Design review of a minibinder against a Paenibacillus Nudix hydrolase domain-containing protein

The target is a Nudix hydrolase domain-containing protein from Paenibacillus.

Target sequence: MPENKLIGAAAILLNEEGHVLVVKHSYGRNNWDLPGGKAEANESARETAEREVFEETGLTVKAGKLTGIYYDPQFDMHHFVFIASVTAGQALPAPSSPEILECRFCPIGELPRPMSDFTYNRIMDAVQGSQELFHMIGPRQWLD

Starting binder sequence: VNVEDWDDPEDFVMERKRWGRDVSERELELGREISRLRRSGDPGDLARAEELYEELKALLRER

Co-folded model of the target and the binder:
């Protein structure tokens, strides 16, 4: 019997210096990740990315270019990734949900650890480009 | 569902919750407690964490 596939979305938010916004989780190994989460009812993936950035960091953003779609067989989920930009005056990000310990704009060459290869690759695909729009991902490999 | 691919079971159960897969309150409690006990480093706590990890794996297999 077919089951509904899950949709997730995440944002690549770059500041004027080209630094990417990443968030540190408050649980487990305190992994660094992109702001993002699961799509809700009646919500496009683009809207999901925008909502999750606000919920996790307090920034109001607009999602623009789709930079990749990543199928994660572990959760049977497609992750959509968008470049985003701030829509209201300059504001500093701040942890805005209990699952987020820290928000940081990081240079692409100085991304913080620990971070999964999945998070790293989504960032690099968006910034440097990718030969494919659609990706299959394997089990997480951790960049410590 | 393969929690064994994750270094820290708390990360796995919290990711299940984040992405909207079914996860029980017991599974979330187990993830938190396993992580806490492992950080202690005490041999008794490590042994307890292993017992809880076996329970967590059993619950996940039932899904």
């Amino acid at each position: 019997m077919p089951e509904n596939k899950l949709i997730g979305a995440a944002a690549i938010l770059l500041n004027e210096e080209g630094h990417v916004l990443v968030v540190k989780h408050s649980y487990g190994r305190n992994n660094w990740d992109l702001p993002g989460g699961k799509a809700e009812a009646n919500e496009s993936a683009r809207e999901t990315a925008e909502r999750e950035v606000f919920e996790e960091t307090g920034l109001t953003v607009k999602a623009g270019k789709l930079t990749g779609i990543y199928y994660d067989p572990q959760f049977d989920m497609h992750h959509f990734v968008f470049i985003a930009s701030v829509t209201a005056g300059q504001a500093l990000p701040a942890p805005s949900s209990p699952e987020i310990l820290e928000c940081r704009f990081c240079p692409i060459g100085e991304l913080p650890r620990p971070m999964s290869d999945f998070t790293y690759n989504r960032i690099m695909d968006a910034v440097q480009g990718s030969q494919e729009l659609f990706h299959m991902i394997g089990p997480r490999q951790w960049l410590d | 569902v393969n929690v064994e691919d994750w270094d820290d079971p708390e990360d796995f159960v919290m990711e299940r919750k984040r992405w909207g897969r079914d996860v029980s309150e017991r599974e979330l409690e187990l993830g938190r407690e396993i992580s806490r006990l492992r950080r202690s480093g005490d041999p008794g706590d490590l042994a307890r964490a292993e017992e809880l990890y076996e329970e967590l794996k059993a619950l996940l297999r039932e899904r």

All structures and changes in binding described here are computed predictions, not laboratory measurements.

The first trial makes D11S and S35T, which together weaken predicted affinity. In the binder's first helix, Asp11 rests against target Gly28 and hydrogen bonds to target Asn31 and the backbone of Arg29. The shorter, neutral serine keeps neither bond. Binder Ser35, in the second helix, only grazes the target and threonine makes no lasting contact, so the loss at position 11 is the likelier cause. The starting design remains the running best.

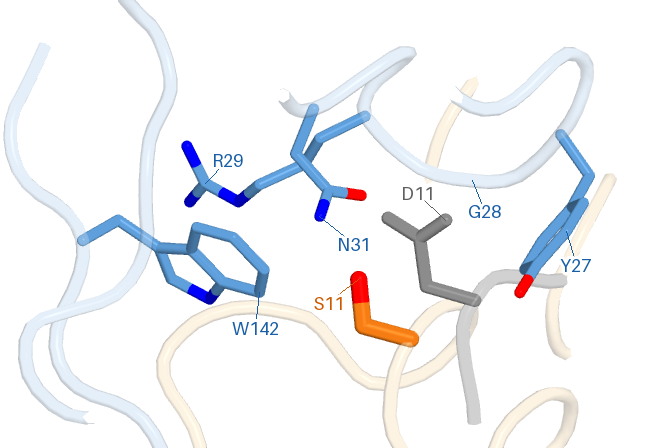
D11S beside target Tyr27, Gly28, Arg29, Asn31 and Trp142, with the old side chain in gray, the new one in orange and target residues in blue. Each close-up shows one of several predicted models, with close polar atoms joined by dashes; only those that persist from model to model count as bonds in the text.

Once E15D is introduced, the predicted interaction weakens sharply. Binder Glu15, in the first helix, hydrogen bonds to target Tyr27 and lies against Phe75, despite the like charge of target Asp33 nearby. With aspartate, the binder cannot be placed reliably on the target. The charge is unchanged, which suggests that the extra reach of glutamate matters.

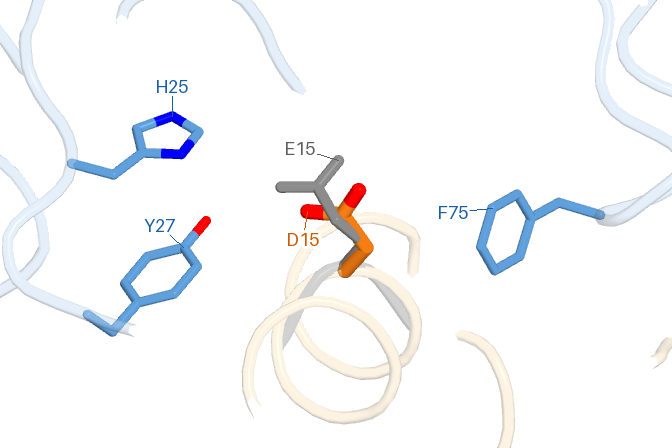
E15D with target His25, Tyr27 and Phe75.

D7E with E10I is predicted to be about equivalent to the running best, and the pair is not kept. Binder position 7, in the loop before the first helix, loses its salt bridge to target Arg29. In that helix, Glu10 lies against target Tyr27 and Gly28 and hydrogen bonds to the Gly28 backbone, whereas isoleucine finds no stable partner. New bonds from binder Asp11 to target Arg29 and Trp142 may offset these losses.

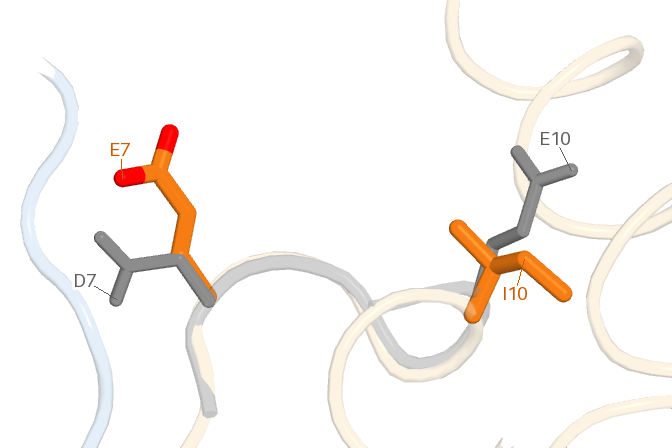
E10I and D7E, with the old binder superimposed on the new pose.

The binder bearing N2Y and D5N falls far below the running best in predicted binding. Both positions are in its opening loop, where Asn2 brushes target Gln74 and Asp5 sits against target Pro139. The variant has no dependable binding position. These modest contacts do not explain so large a drop, and neither edit can be singled out.

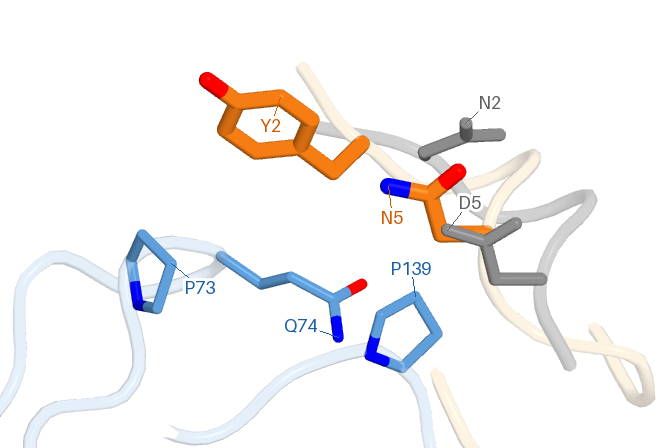
D5N and N2Y with target Pro73, Gln74 and Pro139.

If E10M and E15R are applied, binding is expected to go down steeply. Methionine gives up the hold of binder Glu10 on target Tyr27 and Gly28. Binder Arg15 still touches target Phe75, but it loses the hydrogen bond to Tyr27 and brings a positive charge near target Arg140. Binder Trp6 also loses its contacts with target Gln74, Phe75 and Arg140. Lost hydrogen bonds and charge repulsion may both contribute.

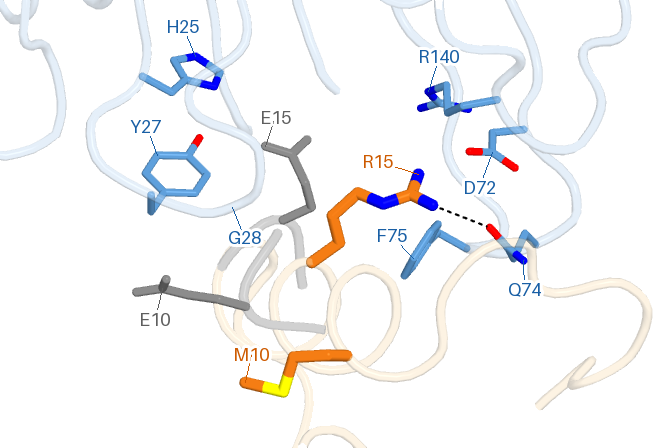
E15R and E10M with target His25, Tyr27, Gly28, Asp72, Gln74, Phe75 and Arg140.

The prediction for D7E alone is improved binding, and this variant becomes the running best. Binder Glu7 keeps the salt bridge to target Arg29 and now packs against that residue too, a gain that seems to outweigh the like charge of target Asp144 nearby. Binder Asn2 also settles against target Gln74 and hydrogen bonds to its backbone. The result suggests that E10I cancels this benefit when the two are paired.

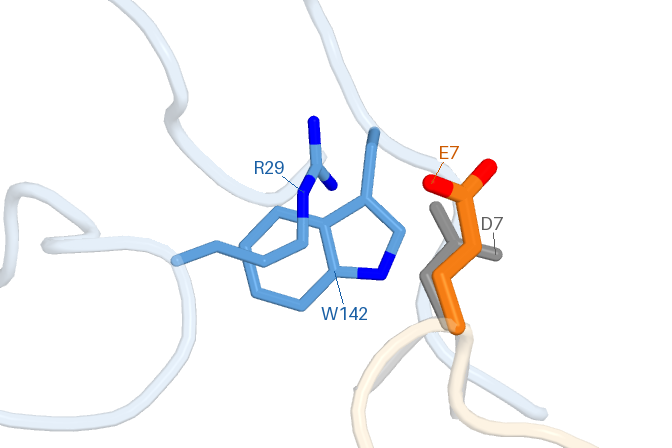
D7E with target Arg29 and Trp142.

E15D together with R16F greatly weakens predicted affinity. Binder Glu15 and Arg16, neighbors in the first helix, both lie against target Phe75, and the variant yields no trustworthy placement. E15D does similar damage alone, so this trial says little about phenylalanine at position 16, except that it does not rescue the shorter acid.

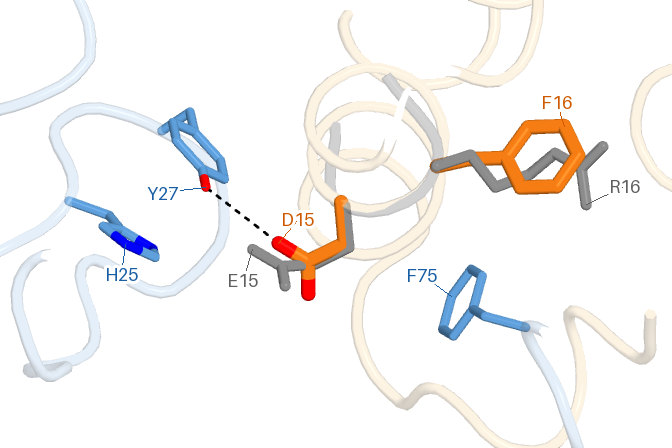
E15D and R16F with target His25, Tyr27 and Phe75.

Once E7D and D8S are introduced, the modelled interaction weakens. Back to aspartate, binder position 7 lets go of target Arg29 and only skims Gln141. Its loop neighbor Asp8 rests on target Gly28 and Arg29, while serine scarcely reaches Arg29. Binder Asp11 picks up a salt bridge to that arginine, apparently too little to replace the loop's grip. Undoing D7E could account for some or all of the decline.

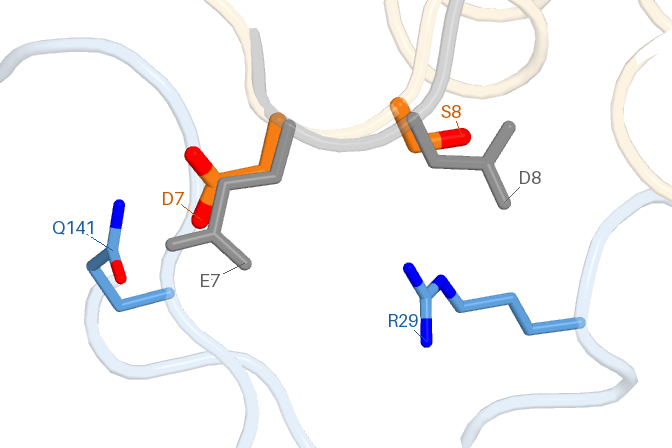
D8S and E7D with target Arg29 and Gln141, the old binder superimposed on the new pose.

F12L with S35Y gives weaker predicted binding than the running best. Leucine at binder position 12, in the first helix, still meets target Phe75, and binder Tyr35 adds packing against target Gly28 and Arg29. However, binder Asn2 leaves target Gln74, and binder Trp6 leaves target Trp142. An aromatic ring may suit Phe75 better than leucine does, or the bulky tyrosine may disturb the opening loop's fit.

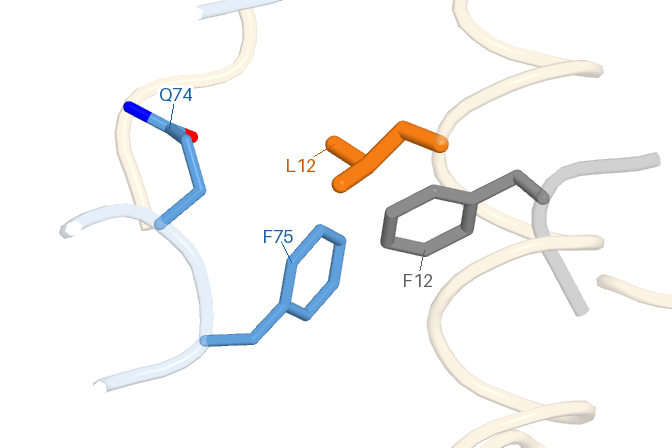
F12L with target Gln74 and Phe75.

The binder bearing E7P and E62A is predicted to outperform the running best, and both edits are carried forward. Binder Pro7 gives up the salt bridge but packs against target Arg29 and Trp142, and it removes the negative charge near target Asp144. Proline may also stiffen the loop in a useful shape. Binder position 62, in the third helix, has no lasting target contact before or after, so proline is the likelier source of the gain, though it is not tested alone.

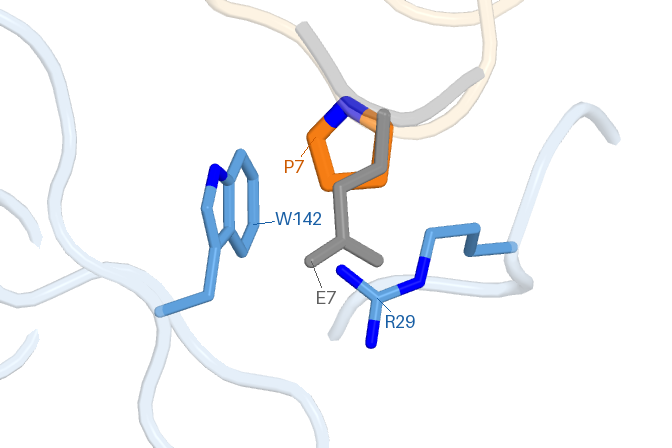
E7P with target Arg29 and Trp142.

If F12I and R21K are applied, binding is expected to go down. The branched isoleucine at binder position 12 loses contact with target Phe75. In the loop after the first helix, binder Lys21 still lies against target Leu6 and Phe75 but lacks the salt bridge that arginine makes to target Glu3. Either loss could matter, and keeping the positive charge does not preserve that bridge here.

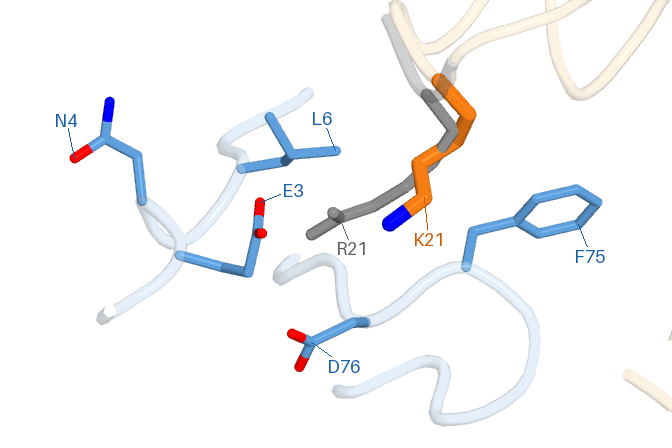
R21K with target Glu3, Asn4, Leu6, Phe75 and Asp76.

The prediction for E10H with G20A is severely impaired binding. Histidine keeps none of the contacts between binder Glu10 and target Tyr27 and Gly28. Binder Gly20, just past the first helix, lightly touches target Leu6 and Lys38, while alanine makes no consistent contact. The binder shifts on the target, and its Pro7 comes away from target Arg29. Either edit could drive that movement.

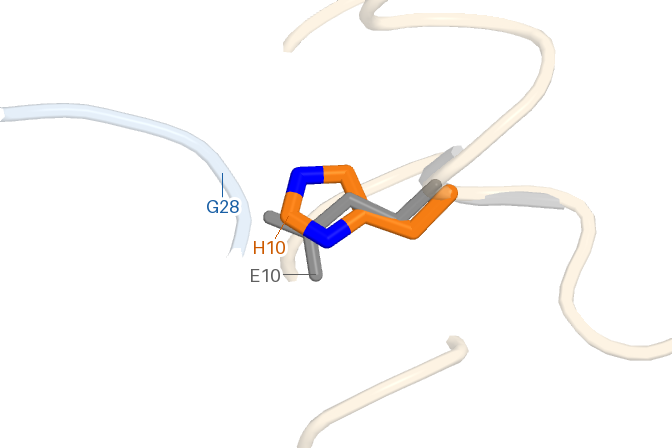
E10H with target Gly28, the old binder superimposed on the new pose.

E10Y together with R16A greatly weakens predicted affinity. Binder Tyr10 still touches target Gly28 but loses the backbone hydrogen bond and the contact with Tyr27, while binder Ala16 stays against target Phe75. The binder again moves, and its Asn2 and Asp5 lose their hydrogen bonds to target Gln74. Packing alone seems a poor substitute for glutamate at position 10, although removing Arg16 may add to the cost.

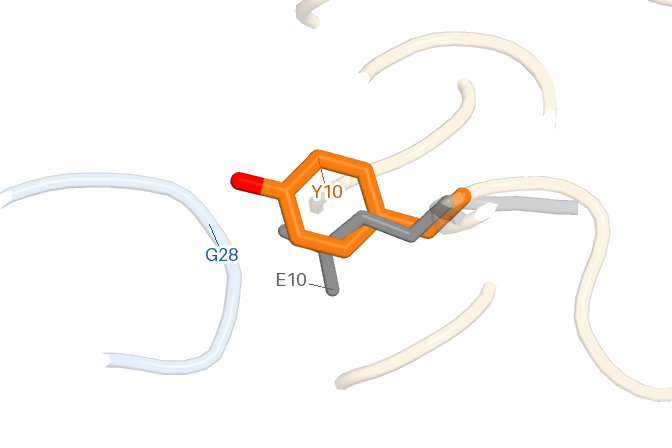
E10Y with target Gly28, the old binder superimposed on the new pose.

Once E10D and S35M are introduced, the computed interaction weakens sharply. Neither new side chain holds on to the target, and the binder slides into a different position, again breaking the bonds from its Asn2 and Asp5 to target Gln74. Aspartate keeps the charge of binder Glu10 but may be too short to reach the backbone of target Gly28. A contribution from methionine cannot be excluded.

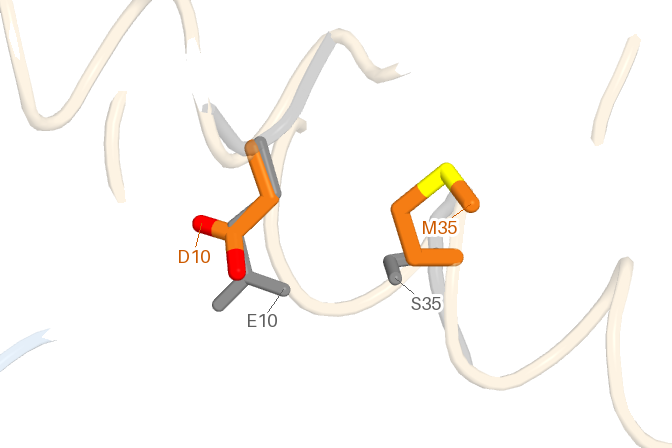
E10D and S35M, with the old binder superimposed on the new pose.

G20M gives far weaker predicted binding than the running best. Binder Gly20 has only glancing contact with target Leu6 and Lys38, yet replacing it leaves no reliable model of the complex. Glycine can adopt backbone angles that other residues resist, often at the end of a helix, so a side chain here may distort the turn or crowd the target. Both readings also fit the trial containing G20A.

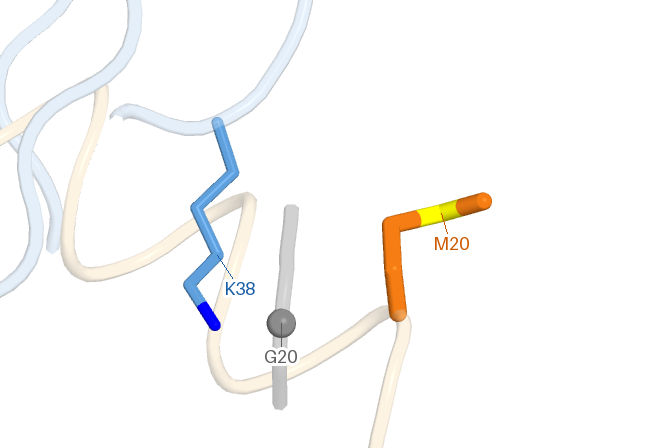
G20M with target Lys38, the variant superimposed on the earlier design's pose.

The binder bearing W6V and D11S is predicted to underperform the running best by a wide margin. Binder Trp6 hydrogen bonds to target Gln74 and lies against Phe75, Arg140 and Trp142, whereas the small valine merely brushes Gln74. Binder Ser11 again lacks the hydrogen bonds to target Arg29 and Asn31, and the binder changes position. The edits probably remove separate anchors, though their shares of the loss are unknown.

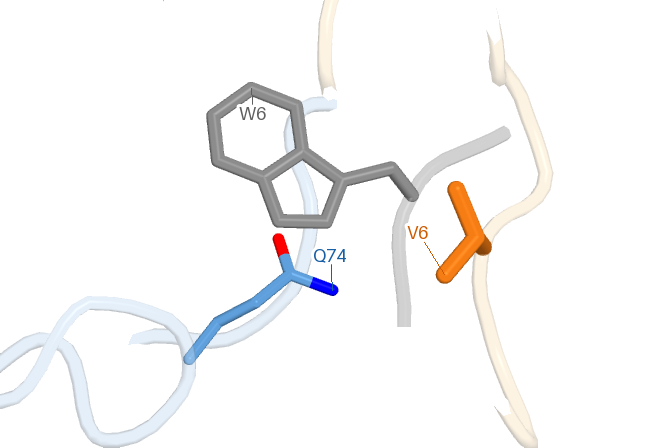
W6V with target Gln74, the old binder superimposed on the new pose.

If W19T and R21H are applied, binding is expected to go down steeply. Binder Trp19, at the end of the first helix, fits against target strand residues Gly8, Gly37, Met77 and His79, as well as Phe75. The glycines plausibly leave room for a broad ring that threonine cannot fill. Histidine is also shorter than binder Arg21 and mostly uncharged, making it a less likely partner for target Glu3. The variant cannot be placed with confidence, so these explanations rest on the old contacts.

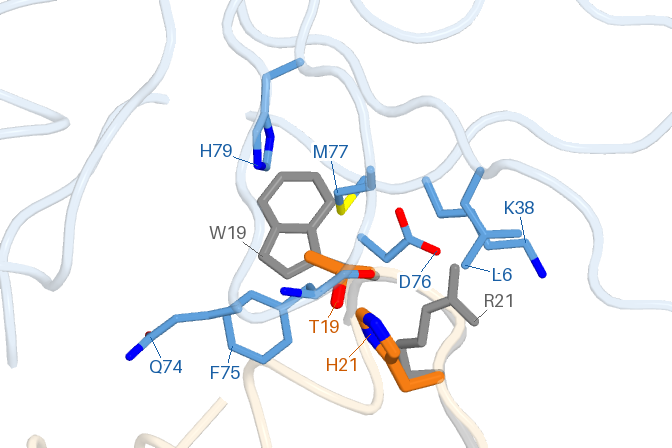
W19T and R21H with target Leu6, Lys38, Gln74, Phe75, Asp76, Met77 and His79, the variant superimposed on the earlier design's pose.

The best design overall differs from the start by D7P, reached by way of glutamate, and E62A. Its predicted binding is far better than that of the starting design, and its interface is modelled with confidence.

Final binder sequence: VNVEDWPDPEDFVMERKRWGRDVSERELELGREISRLRRSGDPGDLARAEELYEELKALLRAR

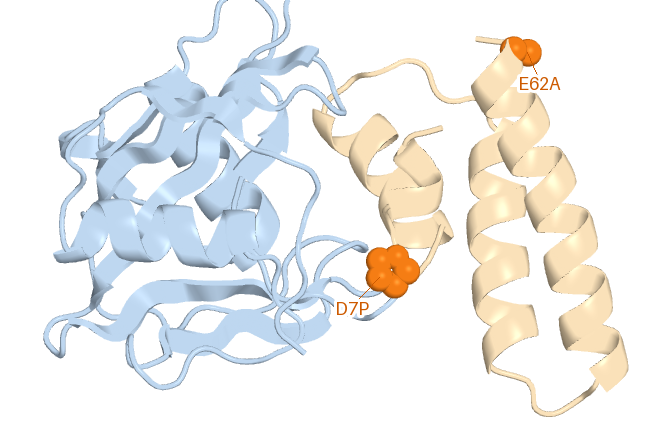
The whole final complex, with the target in pale blue, the binder in pale orange and the side chains that differ from the start as orange spheres.

The predictions favor a binder that surrounds target Phe75 while making precise polar contacts with the target loop from Tyr27 to Asn31. Around Phe75, they favor aromatic side chains at binder Trp6, Phe12 and Trp19, with Arg16 and Arg21 alongside. Toward the loop, they favor glutamate at binder positions 10 and 15 and aspartate at 8 and 11. Of these, only Glu15 is tested by a lone edit, and the rest are inferred from pairs. Binder Arg18, never edited, forms a salt bridge with target Asp33 and hydrogen bonds to the backbone of target Leu34 and Gly36.

The predicted gains center on binder position 7, where a side chain that packs against target Arg29 does well, and the best design uses proline to reach target Trp142 too. The predictions favor keeping glycine at binder position 20. They argue against shortening either interface glutamate in the first helix, putting a positive charge at position 15 and trading the aromatic rings for smaller side chains.